The target was an HMA domain-containing protein from Archaeoglobales, and the sequence used may be one domain of it. Heavy-metal-associated domains of this kind commonly bind metal ions through a pair of cysteines.

Target sequence: MKVRLELSGLSCGGCIGVVKATLENAGAKVEKITLKEVEIEIEGDVEKYLKAIKEVGYDAKLKGKS

The binder was an antibody Fv, a heavy-chain variable domain (H:) paired with a light-chain variable domain (L:). Residues are numbered sequentially along each chain.

Starting design: VH: QVQLQESGPGLVKPSETLSLTCTVSGGSISDLRYVWTWIRQSPGKGLEWIGHIVVFGKAFYNPSLKSRLTISIDTSKTQFSLKLSSVTAADTAIYYCVRLDTLTGLDIWGQGTMVTVSS VL: DIQMTQSPSSLSASVGDRVTITCQASQDIENPLNWYQQKPGKAPKLLIYDATKLQTGVPSRFSGSGSGTDFTFTISSLQPEDIATYFCQHDYTVTSAFGGGTKVEIK

Backbone model:
Amino acid sequence: MKVRLELSGLSCGGCIGVVKATLENAGAKVEKITLKEVEIEIEGDVEKYLKAIKEVGYDAKLKGKS
Amino acid sequence: QVQLQESGPGLVKPSETLSLTCTVSGGSISDLRYVWTWIRQSPGKGLEWIGHIVVFGKAFYNPSLKSRLTISIDTSKTQFSLKLSSVTAADTAIYYCVRLDTLTGLDIWGQGTMVTVSS
Amino acid sequence: DIQMTQSPSSLSASVGDRVTITCQASQDIENPLNWYQQKPGKAPKLLIYDATKLQTGVPSRFSGSGSGTDFTFTISSLQPEDIATYFCQHDYTVTSAFGGGTKVEIK
Repeated sequence: MKVRLELSGLSCGGCIGVVKATLENAGAKVEKITLKEVEIEIEGDVEKYLKAIKEVGYDAKLKGKS
Repeated sequence: QVQLQESGPGLVKPSETLSLTCTVSGGSISDLRYVWTWIRQSPGKGLEWIGHIVVFGKAFYNPSLKSRLTISIDTSKTQFSLKLSSVTAADTAIYYCVRLDTLTGLDIWGQGTMVTVSS
Repeated sequence: DIQMTQSPSSLSASVGDRVTITCQASQDIENPLNWYQQKPGKAPKLLIYDATKLQTGVPSRFSGSGSGTDFTFTISSLQPEDIATYFCQHDYTVTSAFGGGTKVEIK
């Protein structure tokens, strides 16, 4: 399942790296990522991934599913 | 005070592997605010971003070096490392380990170590 | 790959002059554009981050402006201790790149 998350609190490419690594560690396949948005391919509940991003100091909201 | 220090051989033969370690002192390497970076500088290419690593062991590499490059982190030793295989004279440079503060930029630099690739 | 084109490659100015250095990104990078100062034999030092923000302890004569593709670094009144090479760097993606540098000298 592909989902798009809106990201906030990211100000640099290093932040993008942290979020990408966090999501991949949690089991997502990261398709696209910018300072403002990430598209991931996941199985199961999106809440797991939202929590993981919040635990590293950023914020994320579900923007859409496809 | 957080300090970074590069260590490793200053002379590497062509076709061999360049291996460097950065020791981080005066702070934790486990804080996700920071990303651990390798940068090199040569007269021919100026400052070149090599890559960086996040504390979970996920590394991101300059595409031009990616096929020869491994960056790793050891949180128990407060160190992160660079391995660059199959070196040539083009890899001769000063190598810096650098802390990226994700709130600002590359804010703490090691003093740099000269690596020469020569027979 | 995002490439940074920095100009000029060198300049010479008098103490008290206004100095301007530019960087152009090969694509829109929004704001994560940083400026560094490097004195001979030393590692670079971060001066400005996110295009316009001064790093702690950096004198206010240093400033940055711009967004997107065109960025400017300014020294409002050049001092003798500002003799250095200055670099821009984008930090927009999971990779990064530096500009070619600008060597600033006193004439």

Everything reported here, structures and outcomes alike, was computed; none of it was measured in a laboratory.

The starting design sat over the target's cysteine-containing loop, the helix that follows it, and two neighbouring patches around L35–K36 and V56. The heavy chain covered most of the helix. H:V35 rested against target G14, H:V54 against V18 and A21, and H:F60 against G17 and K20, while H:K58 paired its positive charge with the negative charge of target E24. At the edge, H:L32 met target V56. H:T102 lay against C12 and C15, and its backbone hydrogen-bonded to S11. The light chain held the other side: L:P32 and L:Y92 both packed against target L35, L:V94 met I16, and L:D91 touched C12 and hydrogen-bonded to G13 through both its backbone and its side chain. This was the first incumbent, and each variant below was compared with the incumbent of its moment.

The first variant carried L:T93L, in the third light-chain loop. T93 had made only light contact with target G13 and I16. The variant was predicted to bind more weakly, so the incumbent stayed. The model did not settle on a placement for L93, so its contacts cannot be read; a likely reason is that a bulkier, wholly greasy side chain suited this spot less well than small, polar threonine.

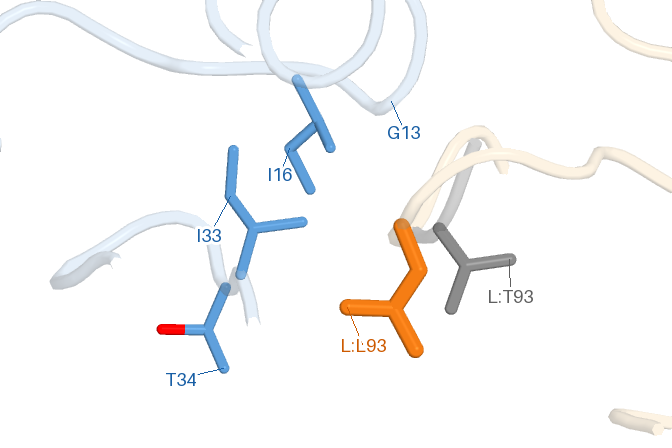
L:T93L beside target G13 and I16, with the old side chain in gray, the new one in orange and the target's residues in blue. The close-ups each come from a single predicted structure, whose polar contacts are dashed; some don't hold up in repeat predictions, and the text doesn't count them.

The next variant was L:E30P, in the first light-chain loop. E30 lay near target L35 and K36, with slight contact to each. Predicted affinity decreased, and E30 was kept. The position of P30 was too uncertain to interpret, but proline carries no charge, so the loss of a negative group near the positive K36 probably contributed.

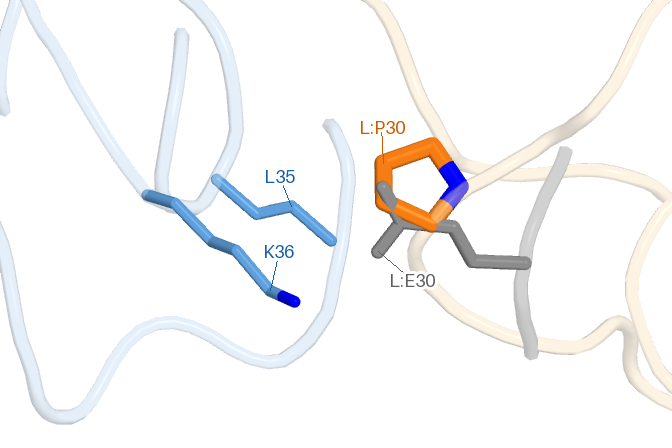
L:E30P beside target L35 and K36.

H:F56H changed the second heavy-chain loop, where F56 had only grazed target T22. The edit was predicted to be harmless, neither gain nor loss, and the incumbent was retained. H56 had no reliable placement. Since the phenylalanine had been doing little there, exchanging it for a more polar ring may simply have cost little.

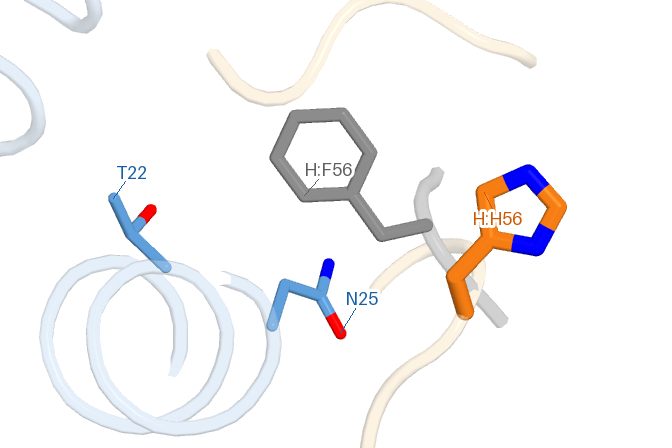
H:F56H beside target T22 and N25.

H:L100N fell in the third heavy-chain loop, where L100 made a minor contact with target G14. The variant was predicted to bind more weakly and was set aside. N100 could not be placed with confidence, though swapping a hydrophobic side chain for a polar one plausibly removed some favourable burial.

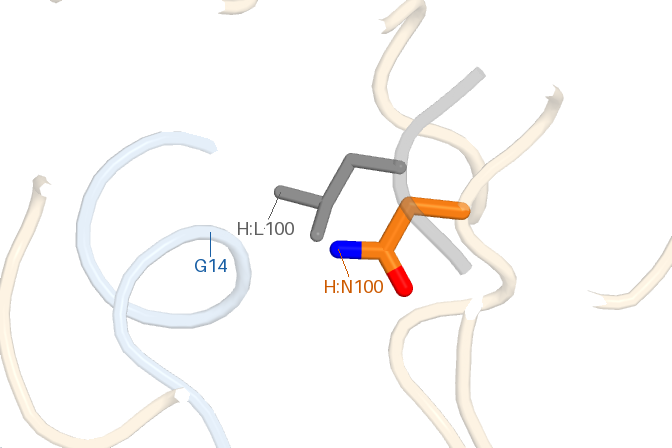
H:L100N beside target G14.

L:T93D returned to the position beside target G13 and I16, this time with a small acidic residue. It was predicted to leave binding essentially unchanged, and T93 stayed in the incumbent. D93 kept the same light contacts with G13 and I16, while the backbone hydrogen bond from H:T102 to target S11 disappeared from the model. Aspartate is small and polar, as threonine is, which may be why it was tolerated where leucine was not.

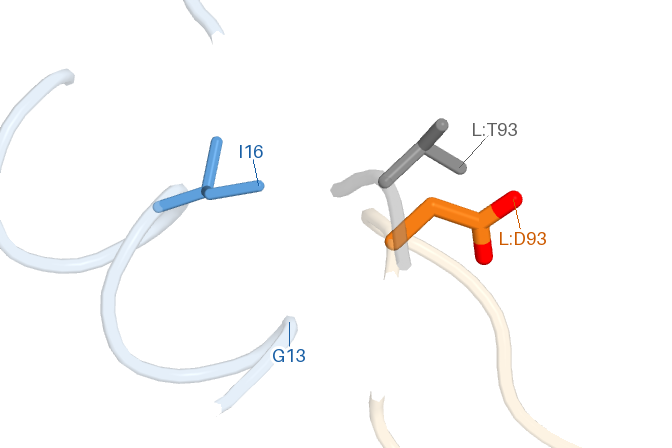
L:T93D beside target G13 and I16.

H:V54M lengthened a side chain that packed against target V18 and A21 on the helix. The edit was predicted to impair binding, and valine was retained. The model gave no dependable position for M54. Both residues are hydrophobic, so size is the likelier issue: the longer, more flexible methionine may have fitted less neatly than compact valine.

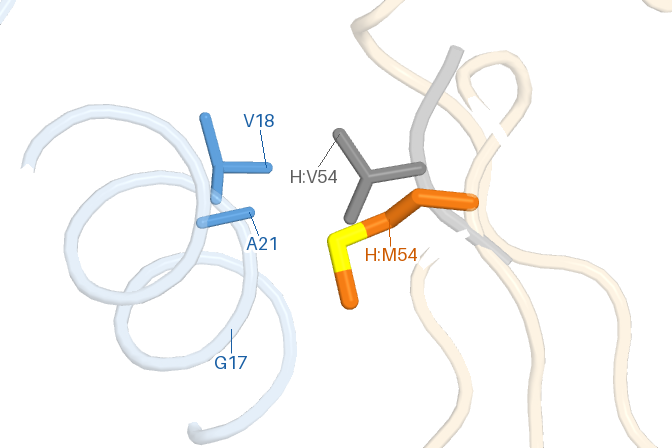
H:V54M beside target G17, V18 and A21.

L:P32V replaced a proline in the first light-chain loop that had packed against target L35. This variant was predicted to bind more tightly, a plain gain, and it became the new incumbent, so V32 was carried forward. V32 packed against target C12 instead of L35, and the side-chain hydrogen bond from L:D91 to the backbone of G13 was lost. The new hydrophobic contact with C12 may have outweighed that loss.

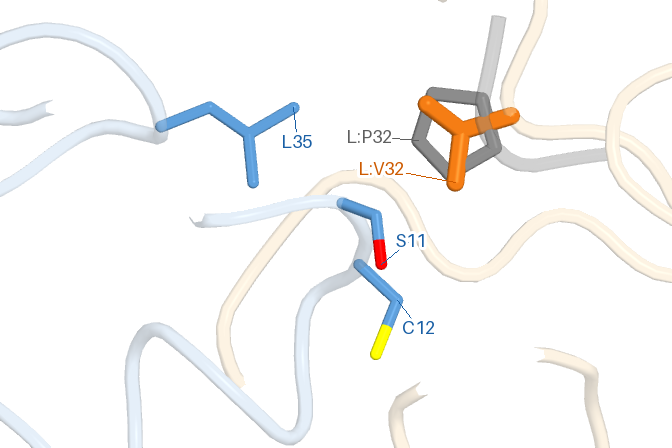
L:P32V beside target S11, C12 and L35.

With V32 in place, L:Y92L was tried in the third light-chain loop, where Y92 packed against target L35. A large loss in affinity was predicted, and Y92 remained. L92 had no trustworthy pose. Leucine is hydrophobic too, so greasiness alone was evidently not enough in the model; the missing aromatic ring is the likely cause.

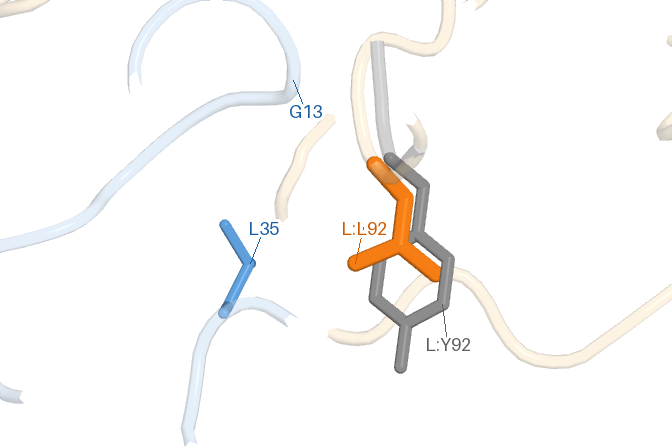
L:Y92L beside target G13 and L35.

L:D91P altered the residue next door. D91 packed against target C12 and shared a backbone-to-backbone hydrogen bond with G13. The edit was predicted to be severely harmful, and the incumbent was unchanged. P91's placement was unresolved, but proline has neither the acidic group nor a backbone N–H to offer, so it probably disturbed this closely held contact.

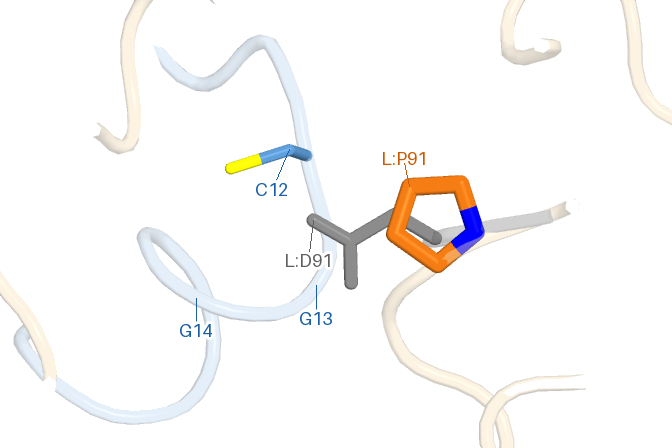
L:D91P beside target C12, G13 and G14, with the variant laid onto the earlier design's pose.

L:Y92R put a long, positively charged side chain where Y92 had packed against target L35. Predicted affinity decreased, and tyrosine was kept. Nothing firm could be said about where R92 sat. Arginine can reach as far as tyrosine, but it brings charge rather than an aromatic ring to a hydrophobic neighbour, which is a plausible reason for the loss.

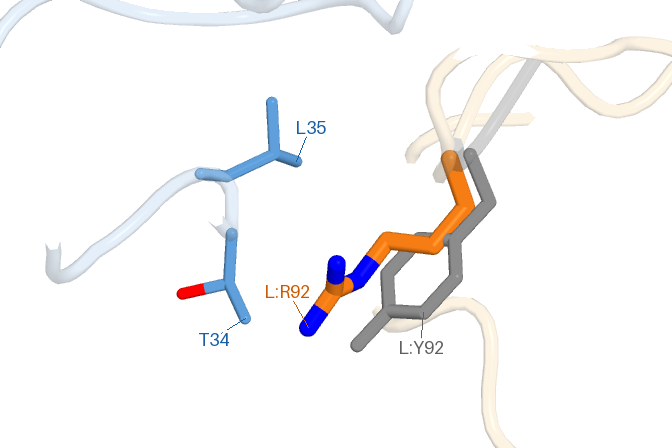
L:Y92R beside target T34 and L35.

L:E30S revisited the first light-chain loop. In the current incumbent, E30 formed a salt bridge with target K36. The variant was predicted to bind more weakly, and E30 stayed. S30 was not placed reliably; serine is polar but uncharged, so it could not replace that salt bridge, the likeliest source of the loss.

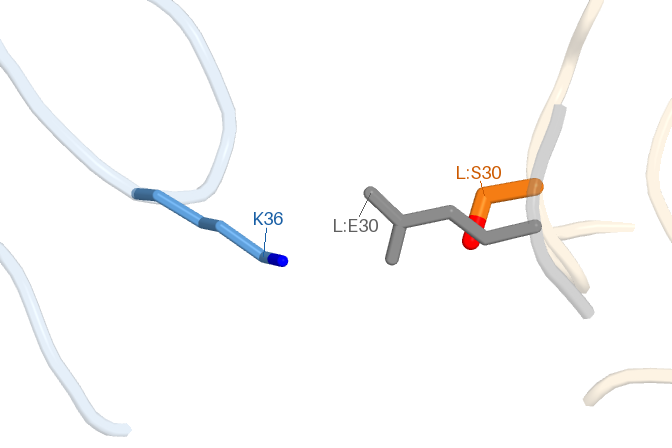
L:E30S beside target K36.

L:V94M enlarged a side chain that packed against target I16. The edit was predicted to impair binding, and V94 was kept. The new methionine had no clear position. As both side chains are hydrophobic, the added length and flexibility probably suited this contact less well.

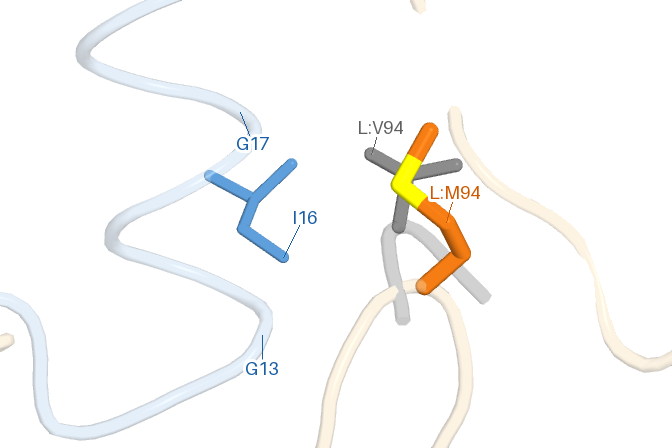
L:V94M beside target G13, I16 and G17.

L:Y92N tested a small polar side chain at the position facing target L35. A loss was predicted, and the incumbent held its place. N92 could not be located with confidence, but asparagine has neither the ring nor the hydrophobic surface of tyrosine, so less favourable packing with L35 is a reasonable inference.

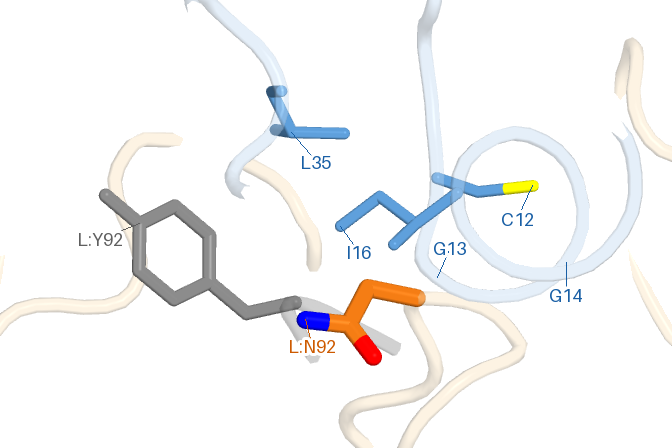
L:Y92N beside target C12, G13 and L35, with the variant laid onto the earlier design's pose.

L:E30F exchanged the acidic partner of target K36 for a large aromatic residue. The variant was predicted to bind far more weakly, and E30 was retained. F30's pose was left unsettled by the model. Phenylalanine cannot form the salt bridge, and its bulky hydrophobic ring may have been an added burden beside a charged lysine.

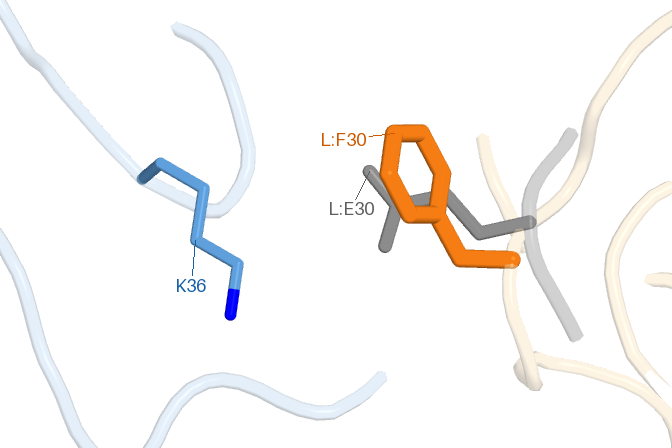
L:E30F beside target K36.

L:D91A trimmed the side chain that packed against target C12, at the residue whose backbone also bonded to G13. Predicted affinity decreased, and aspartate stayed. A91 lacked a confident placement. Alanine has a backbone N–H, unlike proline, but not the acidic group, so the loss suggests that the side chain itself mattered here.

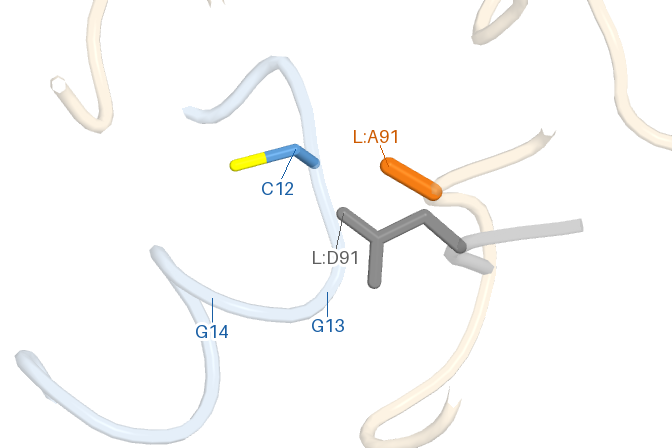
L:D91A beside target C12, G13 and G14.

H:L32H changed the first heavy-chain loop, where L32 packed against target V18 and V56 in the incumbent. The variant was predicted to bind much more tightly and became the new incumbent, carrying H32 forward alongside L:V32. H32 kept its contact with V56 but gave up V18, while H:F56 now packed against T22. The contacts at position 32 do not themselves account for so large a gain; the firmer contact at H:F56 may be part of it.

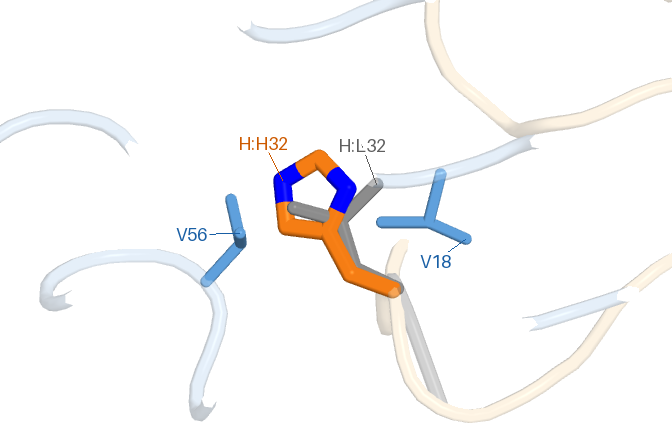
H:L32H beside target V18 and V56.

L:V32A shortened the valine that packed against target C12. It was predicted to be harmful, and V32 was kept. A32 only brushed S11, although the side-chain hydrogen bond from L:D91 to the backbone of G13 came back. Alanine's smaller hydrophobic surface probably explains the loss of packing, which the recovered bond did not offset.

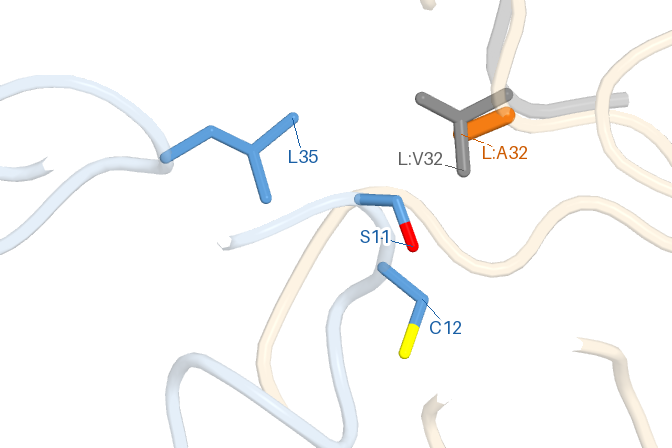
L:V32A beside target S11, C12 and L35.

H:F56L replaced the phenylalanine that, in this incumbent, packed against target A21 and T22. A large gain in affinity was predicted, and L56 was carried forward. It packed against the same two residues, while H:V54 gained a contact with G17. Leucine is smaller and more flexible than phenylalanine yet still hydrophobic, so it may have fitted the helix surface better.

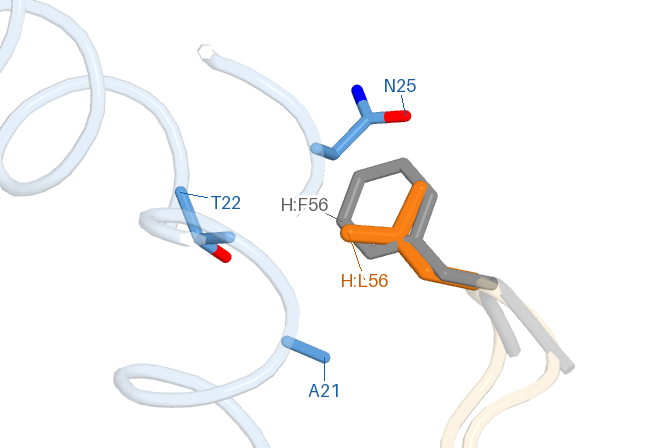
H:F56L beside target A21, T22 and N25.

That variant was the overall best. It combined L:P32V, H:L32H and H:F56L, and it was predicted to bind far more tightly than the starting design.

Final design: VH: QVQLQESGPGLVKPSETLSLTCTVSGGSISDHRYVWTWIRQSPGKGLEWIGHIVVLGKAFYNPSLKSRLTISIDTSKTQFSLKLSSVTAADTAIYYCVRLDTLTGLDIWGQGTMVTVSS VL: DIQMTQSPSSLSASVGDRVTITCQASQDIENVLNWYQQKPGKAPKLLIYDATKLQTGVPSRFSGSGSGTDFTFTISSLQPEDIATYFCQHDYTVTSAFGGGTKVEIK

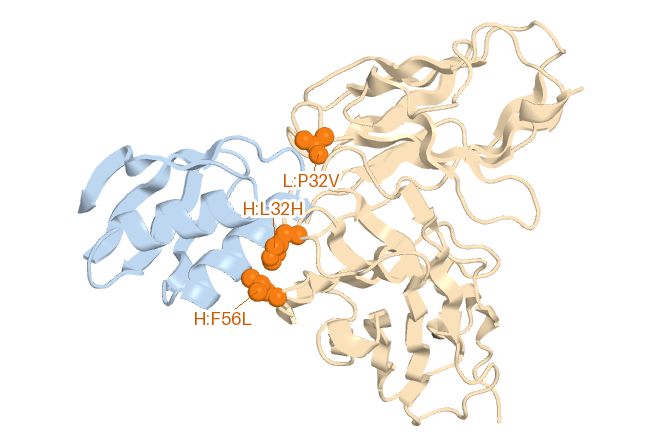
The whole final complex, with the target in pale blue, the binder in pale orange and the side chains that differ from the start as orange spheres.

Taken together, the predictions favor a binder that lays compact hydrophobic side chains along the target's helix and places a few charged or polar groups precisely around it. On the heavy chain, they favor valine over methionine at 54, facing G17 and V18, and leucine at 56, against A21 and T22. Histidine at 56 was neutral, but it was tried before H:L32H was in place, so the two results are not strictly comparable. Histidine at 32, near V56, was strongly favored for reasons the contacts leave open. Leucine was preferred to asparagine at 100. H:V35, H:K58, H:F60 and H:T102 also carry contacts, including the salt bridge from K58 to E24, but they were never varied, so their importance is only suggested.

On the light chain, the predictions favor an acid at 30 to face K36, since proline, serine and phenylalanine all lost ground. They favor valine at 32, against C12, over both proline and alanine. Aspartate is preferred at 91, beside C12 and G13, although its side-chain hydrogen bond to G13 came and went without tracking the outcome. Tyrosine is preferred at 92 to meet L35, where leucine, arginine and asparagine all fell short, and valine at 94 to meet I16. Position 93 tolerated a small polar residue but not leucine. What to avoid, then, is removing the negative charge near K36, giving up the aromatic ring at L35, or lengthening the valines that meet the helix.